The surface of cytochrome c covered by this nanobody combined a helical face, where acidic and basic side chains flanked a leucine, with neighbouring loops that offered a tyrosine and several prolines. The protein came from Pseudomonadota. All structures and binding effects described here came from computation, and none was measured.

Target sequence: MPCSPIRLALTAAAMLLASTASLLAGDEQLDRGKYLVGISGCNDCHTPGYFMGKPDATRYLGGSEVGFEIPGLGVFHGPNLTPDAETGLGNWTPAQIVTALQTGRRPDGRELAPIMPWRAFANLTPSDATAIAAYVKSLPPVKNKVPGPFGPSQTPTSFVMKLIPPAK

Starting nanobody sequence: QVQLVESGGGLVQAEGSLRLSCLVSGDGVFNFPIGWYRQAPGKQREFVARINWAGEAKYADSVRGRFTISKDNSKKTLYLQMGSLQPEDTAVYYCRLFGEDDYWGQGTQVTVSS

Predicted structure:
Amino acid sequence: MPCSPIRLALTAAAMLLASTASLLAGDEQLDRGKYLVGISGCNDCHTPGYFMGKPDATRYLGGSEVGFEIPGLGVFHGPNLTPDAETGLGNWTPAQIVTALQTGRRPDGRELAPIMPWRAFANLTPSDATAIAAYVKSLPPVKNKVPGPFGPSQTPTSFVMKLIPPAK
Amino acid sequence: QVQLVESGGGLVQAEGSLRLSCLVSGDGVFNFPIGWYRQAPGKQREFVARINWAGEAKYADSVRGRFTISKDNSKKTLYLQMGSLQPEDTAVYYCRLFGEDDYWGQGTQVTVSS
């Protein structure tokens, strides 16, 4: 009889090798993080020049020059997300980035301003949240200290976006 | 404007060596994660190696120990030193930059003969 256990075992091994050979051997976590950052609009609030119609790609995710006024609280800028140790997230672990992204809680105990949509990001899967953290940690550091925060009685030195109530 | 231009491909005998280069043009982008991918005929494009701004490298299992990725920041050039080449390494090799946009070079052919 031509069908032996040895031939079947070799066929199964060959099929397993072909299966692994067909897998896309990419840097899947970095690719996923880049995609998620792109579609989530992080650039809008965290890259200089975005609200001026000329985003500065050389300072990608390096912190905004435009502040958001939150009535009663003050003016807050999108921080530098790059791994610069002094002005960005260089001293944050990936887990601390995930915690801030999904709960709004910073390592220093301060809560992120409500304009940062961490409540929506709480819906990210653990692997997707981790992919975002891995991607931002992989970026070149940008040394940029964003302005503020400015308290309600302080005069901002930056551009400010405000909600202006309707007349009457 | 970002452009990636690969060079250094060619025909080499098995167990031989080649060094690929990727020249990156464009201000302020060379520190983004950058790496090498390859595509053999009839196969999907696959990851080979990546290096980040801090010099940390990652390799595919199939090339670990035989290939070395490096970069020269002053020349804005990424390198792939390929040793112990085998016929299975035959592919078009592409340079890729993980910037705000995704940038690819045109590719360079590497052919390993037995």

Residues were numbered sequentially along each chain, not by an antibody scheme. In the starting model, the binder's CDR1 and Trp53 of CDR2 lay against the target's Tyr60, Pro83 and the stretch from Ser138 to Pro141. The rest of the CDR2 contacts, together with framework Phe47, gathered around target Asp27, while CDR3 met the helix carrying target Leu30, Asp31 and Lys34. Each candidate was made by mutating the template, meaning the best binder so far, and was compared with it.

The first candidate carried Val29Leu and was predicted to outperform the starting template. In CDR1, valine had made no steady contact with the target, whereas leucine rested against target Thr58. The extra carbon probably gave a nonpolar side chain enough reach to touch that loop. Leu29 was carried forward.

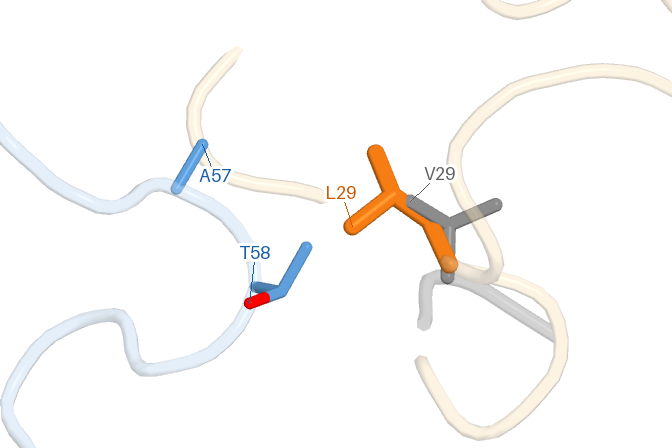
Val29Leu near target Ala57 and Thr58, with the old side chain in gray, the new one in orange and target residues in blue. Each close-up shows one of several predicted models, with close polar atoms joined by dashes; the text goes by what most predictions agree on, which may be fewer bonds.

The binder was next altered by Arg96Phe, which loosened its predicted grip. Arg96 in CDR3 had formed a salt bridge with target Asp31, and the variant could not be placed on the target with confidence. A neutral aromatic ring presumably made a poor partner for the carboxylate. The template kept its arginine.

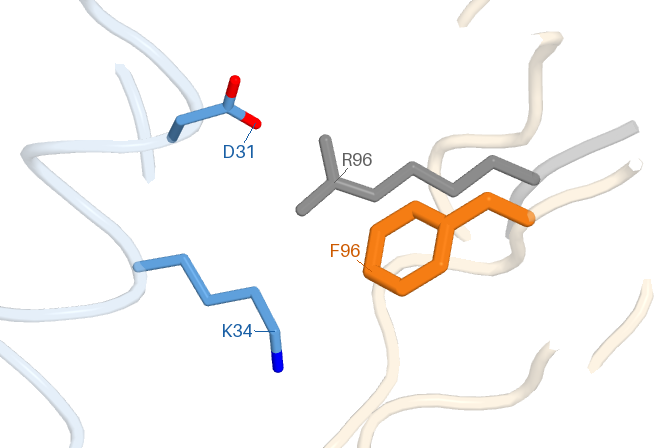
Arg96Phe with target Asp31 and Lys34.

The candidate with Gly99Glu was a far weaker predicted binder than the template. This CDR3 glycine had hydrogen-bonded through its backbone to target Lys34 and Tyr135. Glutamate left the binding mode uncertain, perhaps because a long, charged side chain was hard to accommodate where the backbone ran so close to the target. It was discarded.

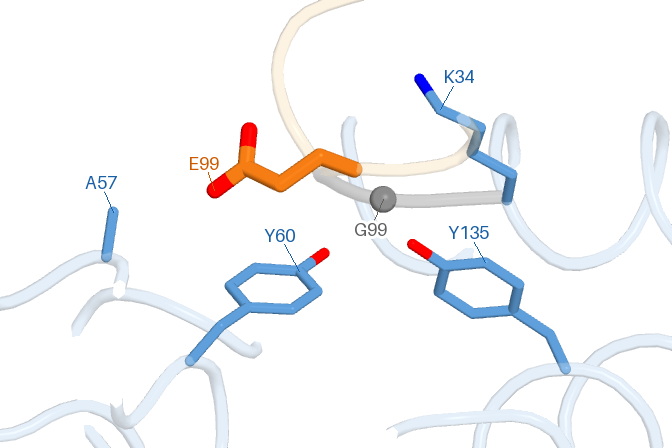
Gly99Glu among target Lys34, Ala57, Tyr60 and Tyr135.

In terms of computed binding, Phe32Arg was a large step backward. The CDR1 phenylalanine had nestled against target Tyr60, Leu139 and Pro140, and no reliable arrangement emerged with arginine. That largely nonpolar patch probably suited a ring much better than a charge that needs water or an acidic partner. Phe32 stayed.

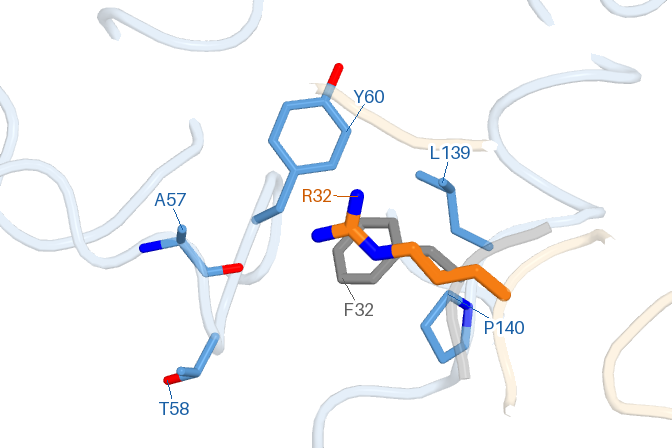
Phe32Arg beside target Tyr60, Leu139 and Pro140.

Introducing Arg50Lys+Asp102Glu greatly weakened predicted binding. Arg50 in CDR2 had paired with target Asp27 and lain against Leu30, while Asp102 in CDR3 had only grazed target Lys34. Both mutations preserved charge, yet the complex could no longer be modelled confidently. Lysine lacks arginine's flat, hydrogen-bonding guanidinium group, which may have mattered, but the effects of the two mutations could not be separated. Neither was kept.

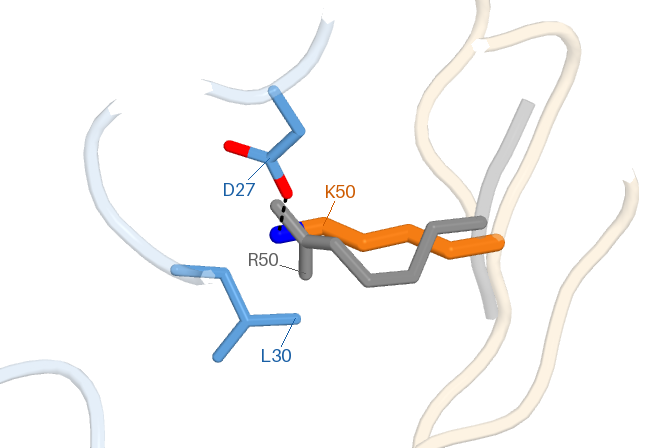
Arg50Lys, one of the paired mutations, with target Asp27 and Leu30.

With Ala54Asp in place, the binder was predicted to outperform the template. Neither alanine nor aspartate at this CDR2 position touched the target consistently, so the contacts did not explain the gain. Asp54 joined Leu29 in the template.

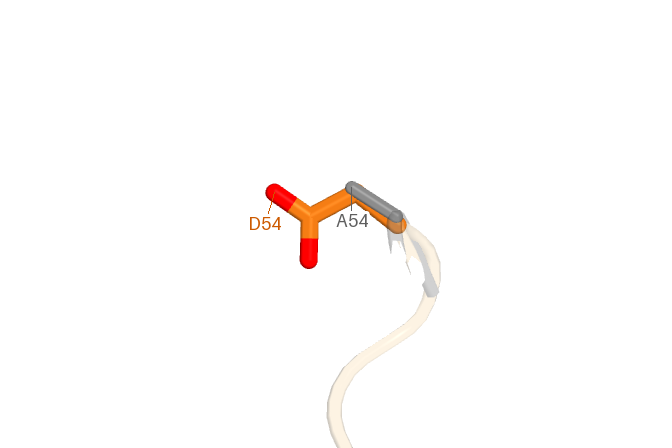
Ala54Asp, with no target residue close enough to be drawn.

When Arg50Ala was assessed, the binder fell far below the template in the predictions. Alanine could supply neither the salt bridge to target Asp27 nor the packing on Leu30, and the model settled on no dependable placement. Made alone, this mutation pointed to the arginine side chain as a major support of the interface. Arg50 was retained.

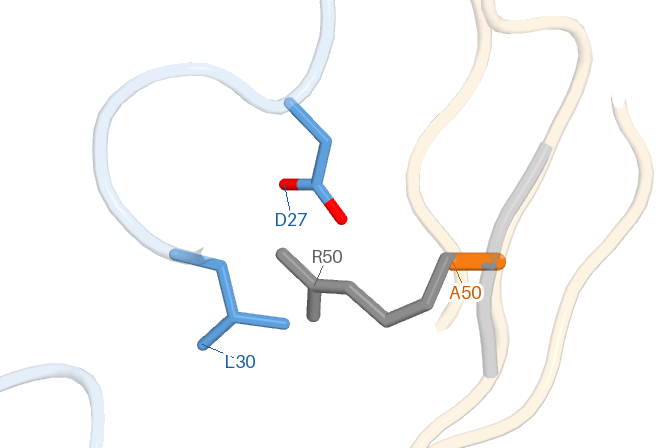
Arg50Ala laid onto the earlier design's pose, beside target Asp27 and Leu30.

Altering the binder by Pro33Leu loosened its modelled hold considerably. The CDR1 proline had sat against target Leu30 and Ser138, but leucine merely brushed Leu30. Binder Trp53 also lost its packing on target Leu139, although binder Tyr37 gained a hydrogen bond to target Asp27. Proline's compact ring and restrained backbone may have helped seat the surrounding residues, and it stayed in the template.

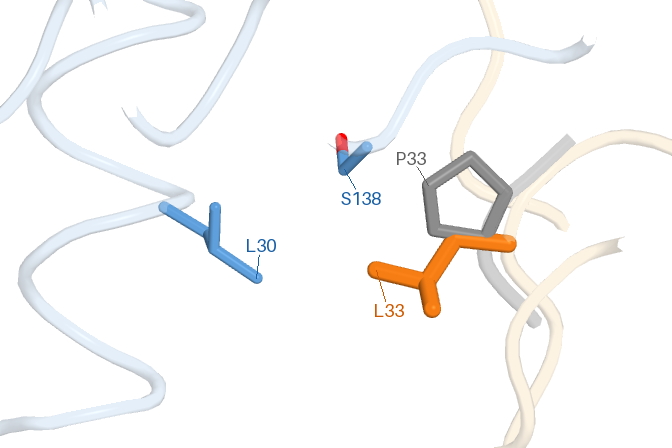
Pro33Leu with target Leu30 and Ser138.

The binder bearing Arg96Asn was a much weaker candidate by prediction. The short, neutral asparagine lost the salt bridge to target Asp31 and found no lasting contact. Binder Arg50 picked up Asp31, and binder Phe98 gained packing on target Asp31 and Lys34, but these changes evidently did not compensate. Together with the phenylalanine result, this suggested that position 96 needed a long, positive side chain. The template was unchanged.

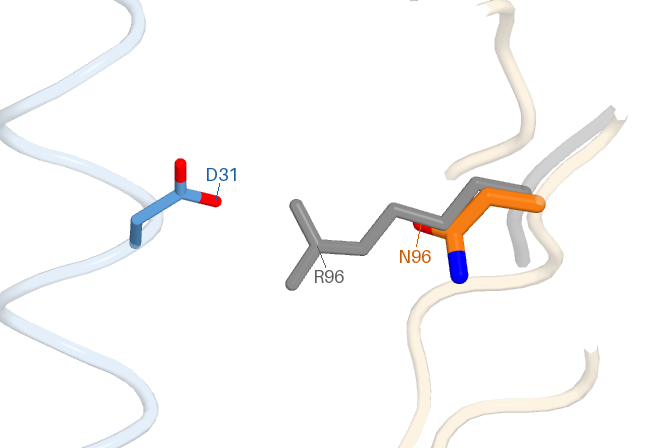
Arg96Asn with target Asp31.

For predicted binding, Lys58Gln+Phe98Leu was a step down from the template. Lys58 in CDR2 had formed a salt bridge with target Asp27 and a hydrogen bond to the backbone of Gly26, and glutamine kept neither. In CDR3, position 98 traded its contact with target Leu30 for one with Lys34, while binder Tyr37 came to pack on and hydrogen-bond with target Asp27. Either the lost charge or the shifted packing could have been responsible, and both mutations were dropped.

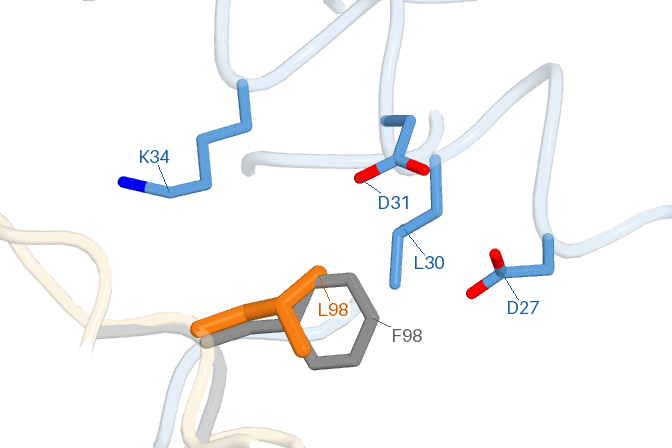
Phe98Leu, one of the paired mutations, with target Asp27, Leu30, Asp31 and Lys34.

Placing Gly99Leu in the binder weakened computed binding. The backbone hydrogen bond to target Lys34 survived, but the one to Tyr135 disappeared, and binder Arg96 now lay close to the like charge of target Lys34. As with glutamate, a large side chain may have crowded this part of CDR3. Leucine was not adopted.

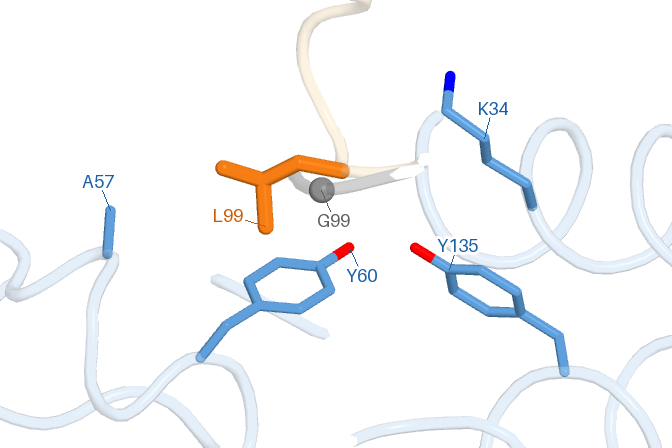
Gly99Leu among target Lys34, Ala57, Tyr60 and Tyr135.

With Asn31Tyr in CDR1, the binder was expected to underperform the template. Both side chains leaned on target Pro140, so the larger ring brought no new partner, and the contacts offered no clear reason for the decline. Asn31 remained.

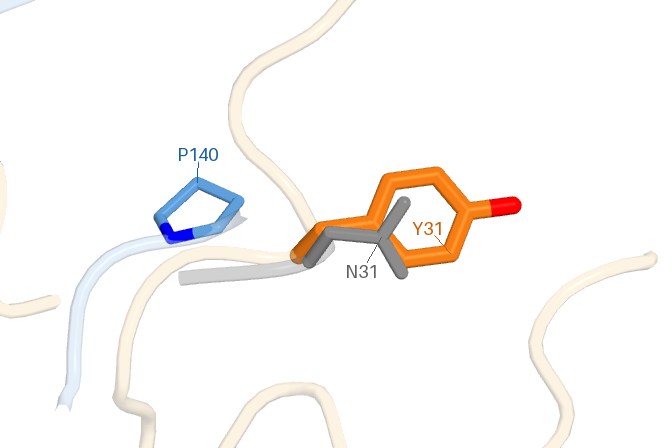
Asn31Tyr beside target Pro140.

The next candidate, Gly99Ala+Asp101Ile, outperformed the template in the predictions. Ala99 kept the backbone hydrogen bond to target Lys34 and lost the one to Tyr135, while its CDR3 neighbour Ile101 only skimmed Lys34, as aspartate had. These contacts did not account for the improvement, and neither mutation could be credited alone. The result did suggest that a methyl group was tolerated at position 99 and that the Tyr135 bond was dispensable. Both mutations entered the template.

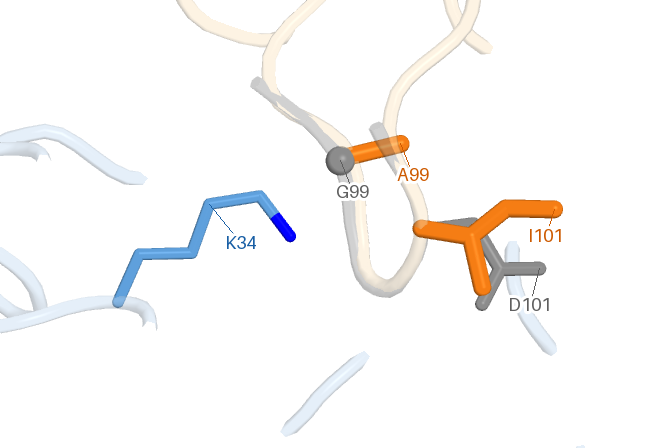
Gly99Ala+Asp101Ile with target Lys34.

The binder was then altered by Pro33Leu+Trp53Thr, and its predicted grip slackened. Trp53 had spread across target Pro83, Leu139, Pro140 and Pro141 and hydrogen-bonded to the Leu139 backbone, whereas threonine scarcely reached Pro140. Leu33 made only glancing contact with target Leu30 and Ser138, where proline had packed on Ser138. A broad indole ring is well suited to prolines, but Pro33Leu had already been unfavorable alone, so the cost of losing tryptophan was not isolated. The pair was set aside.

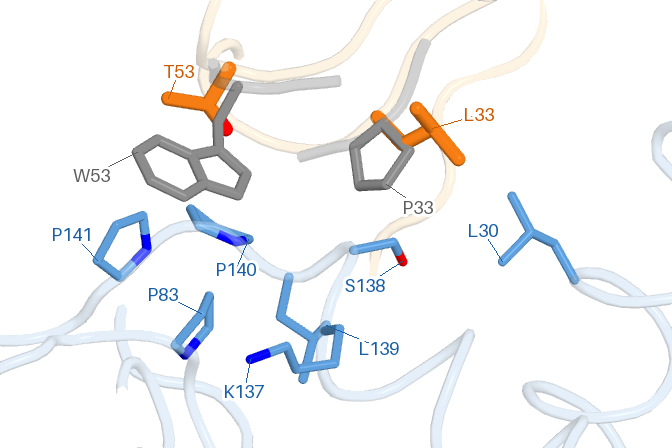
Pro33Leu+Trp53Thr with target Leu30, Pro83 and the stretch from Lys137 to Pro141.

The candidate with Phe98Ile was a stronger predicted binder than the template. Phenylalanine had packed on target Leu30, and isoleucine held that contact while adding Lys34. The gain came despite binder Leu29 losing contact with target Ala57 and binder Ala99 losing its backbone bond to Lys34. The branched side chain may have fitted better between the target's leucine and the hydrocarbon stem of its lysine; the earlier Leu98, in a different background, had packed on the lysine only. Ile98 was carried forward.

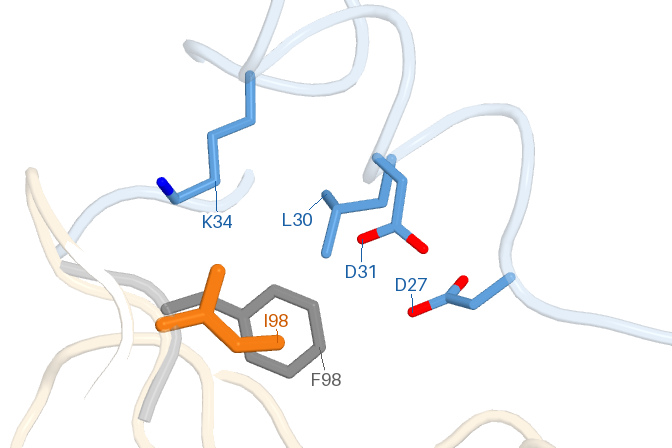
Phe98Ile with target Asp27, Leu30, Asp31 and Lys34.

In modelled binding, Arg50Ile was a major setback. Isoleucine gave up the salt bridge and packing with target Asp27 and hardly met Leu30. New contacts from binder Pro33 to target Leu30 and from binder Tyr37 to target Asp27 did not make up the difference. Nonpolar bulk apparently could not replace arginine's reach and charge, so Arg50 stayed.

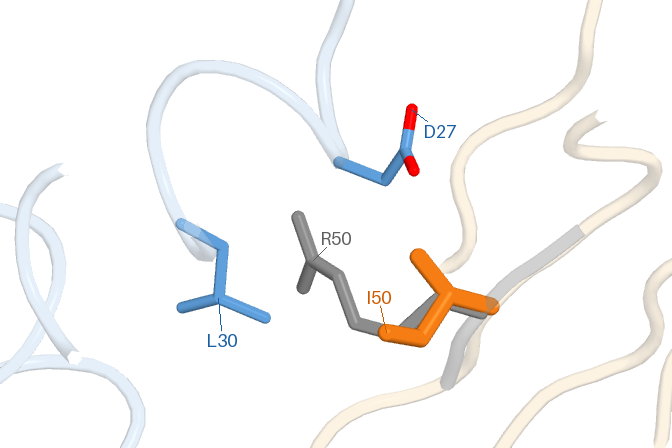
Arg50Ile with target Asp27 and Leu30.

Introducing Asn52Tyr into CDR2 reduced predicted binding. Tyrosine packed against target Ser138, which asparagine had only brushed, but binder Arg50 lost its packing on target Asp27 and binder Trp53 lost its packing on target Leu139. The bulky ring seemed to win its own contact by disturbing its neighbours, and it was not kept.

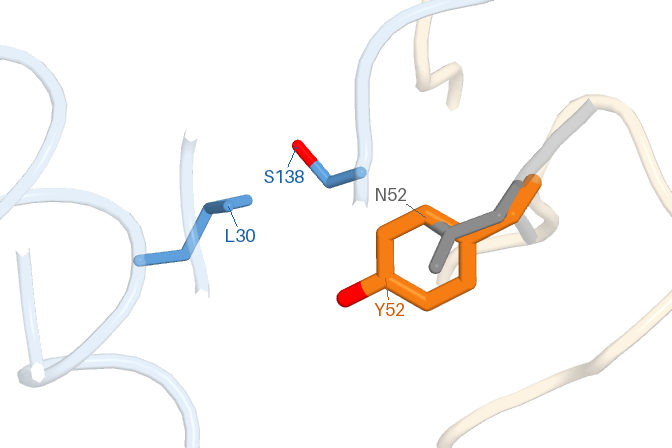
Asn52Tyr with target Leu30 and Ser138.

The best design overall was therefore Val29Leu+Ala54Asp+Phe98Ile+Gly99Ala+Asp101Ile. It was predicted to bind far better than the starting nanobody, and its interface was modelled with confidence.

Final nanobody sequence: QVQLVESGGGLVQAEGSLRLSCLVSGDGLFNFPIGWYRQAPGKQREFVARINWDGEAKYADSVRGRFTISKDNSKKTLYLQMGSLQPEDTAVYYCRLIAEIDYWGQGTQVTVSS

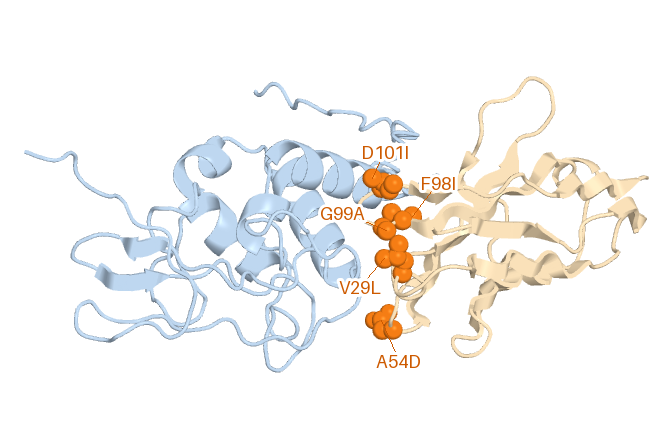
The whole final complex, with the target in pale blue, the binder in pale orange and side chains that differ from the start as orange spheres.

On the target's acidic side, the predictions favored long, positive side chains: binder Arg50 against Asp27 and binder Arg96 against Asp31. Binder Lys58 also engaged Asp27, though it was never tested alone. Over the target's Tyr60 and prolines, the favored design kept aromatic Phe32 and Trp53, with compact Pro33 against target Ser138. Aliphatic side chains were preferred at binder position 29, reaching target Thr58, and at 98, where isoleucine spanned target Leu30 and Lys34. Binder Glu100, never varied, contacted target Lys34, Asn43 and Tyr60, and binder Asp102 formed a salt bridge with Lys34 in the final model. Asp54 and the Ala99 and Ile101 pair were favored for reasons the contacts left open. The predictions argued against replacing either arginine, putting a charge at binder position 32, exchanging Pro33 for leucine, or adding large side chains at binder positions 31, 52 and 99.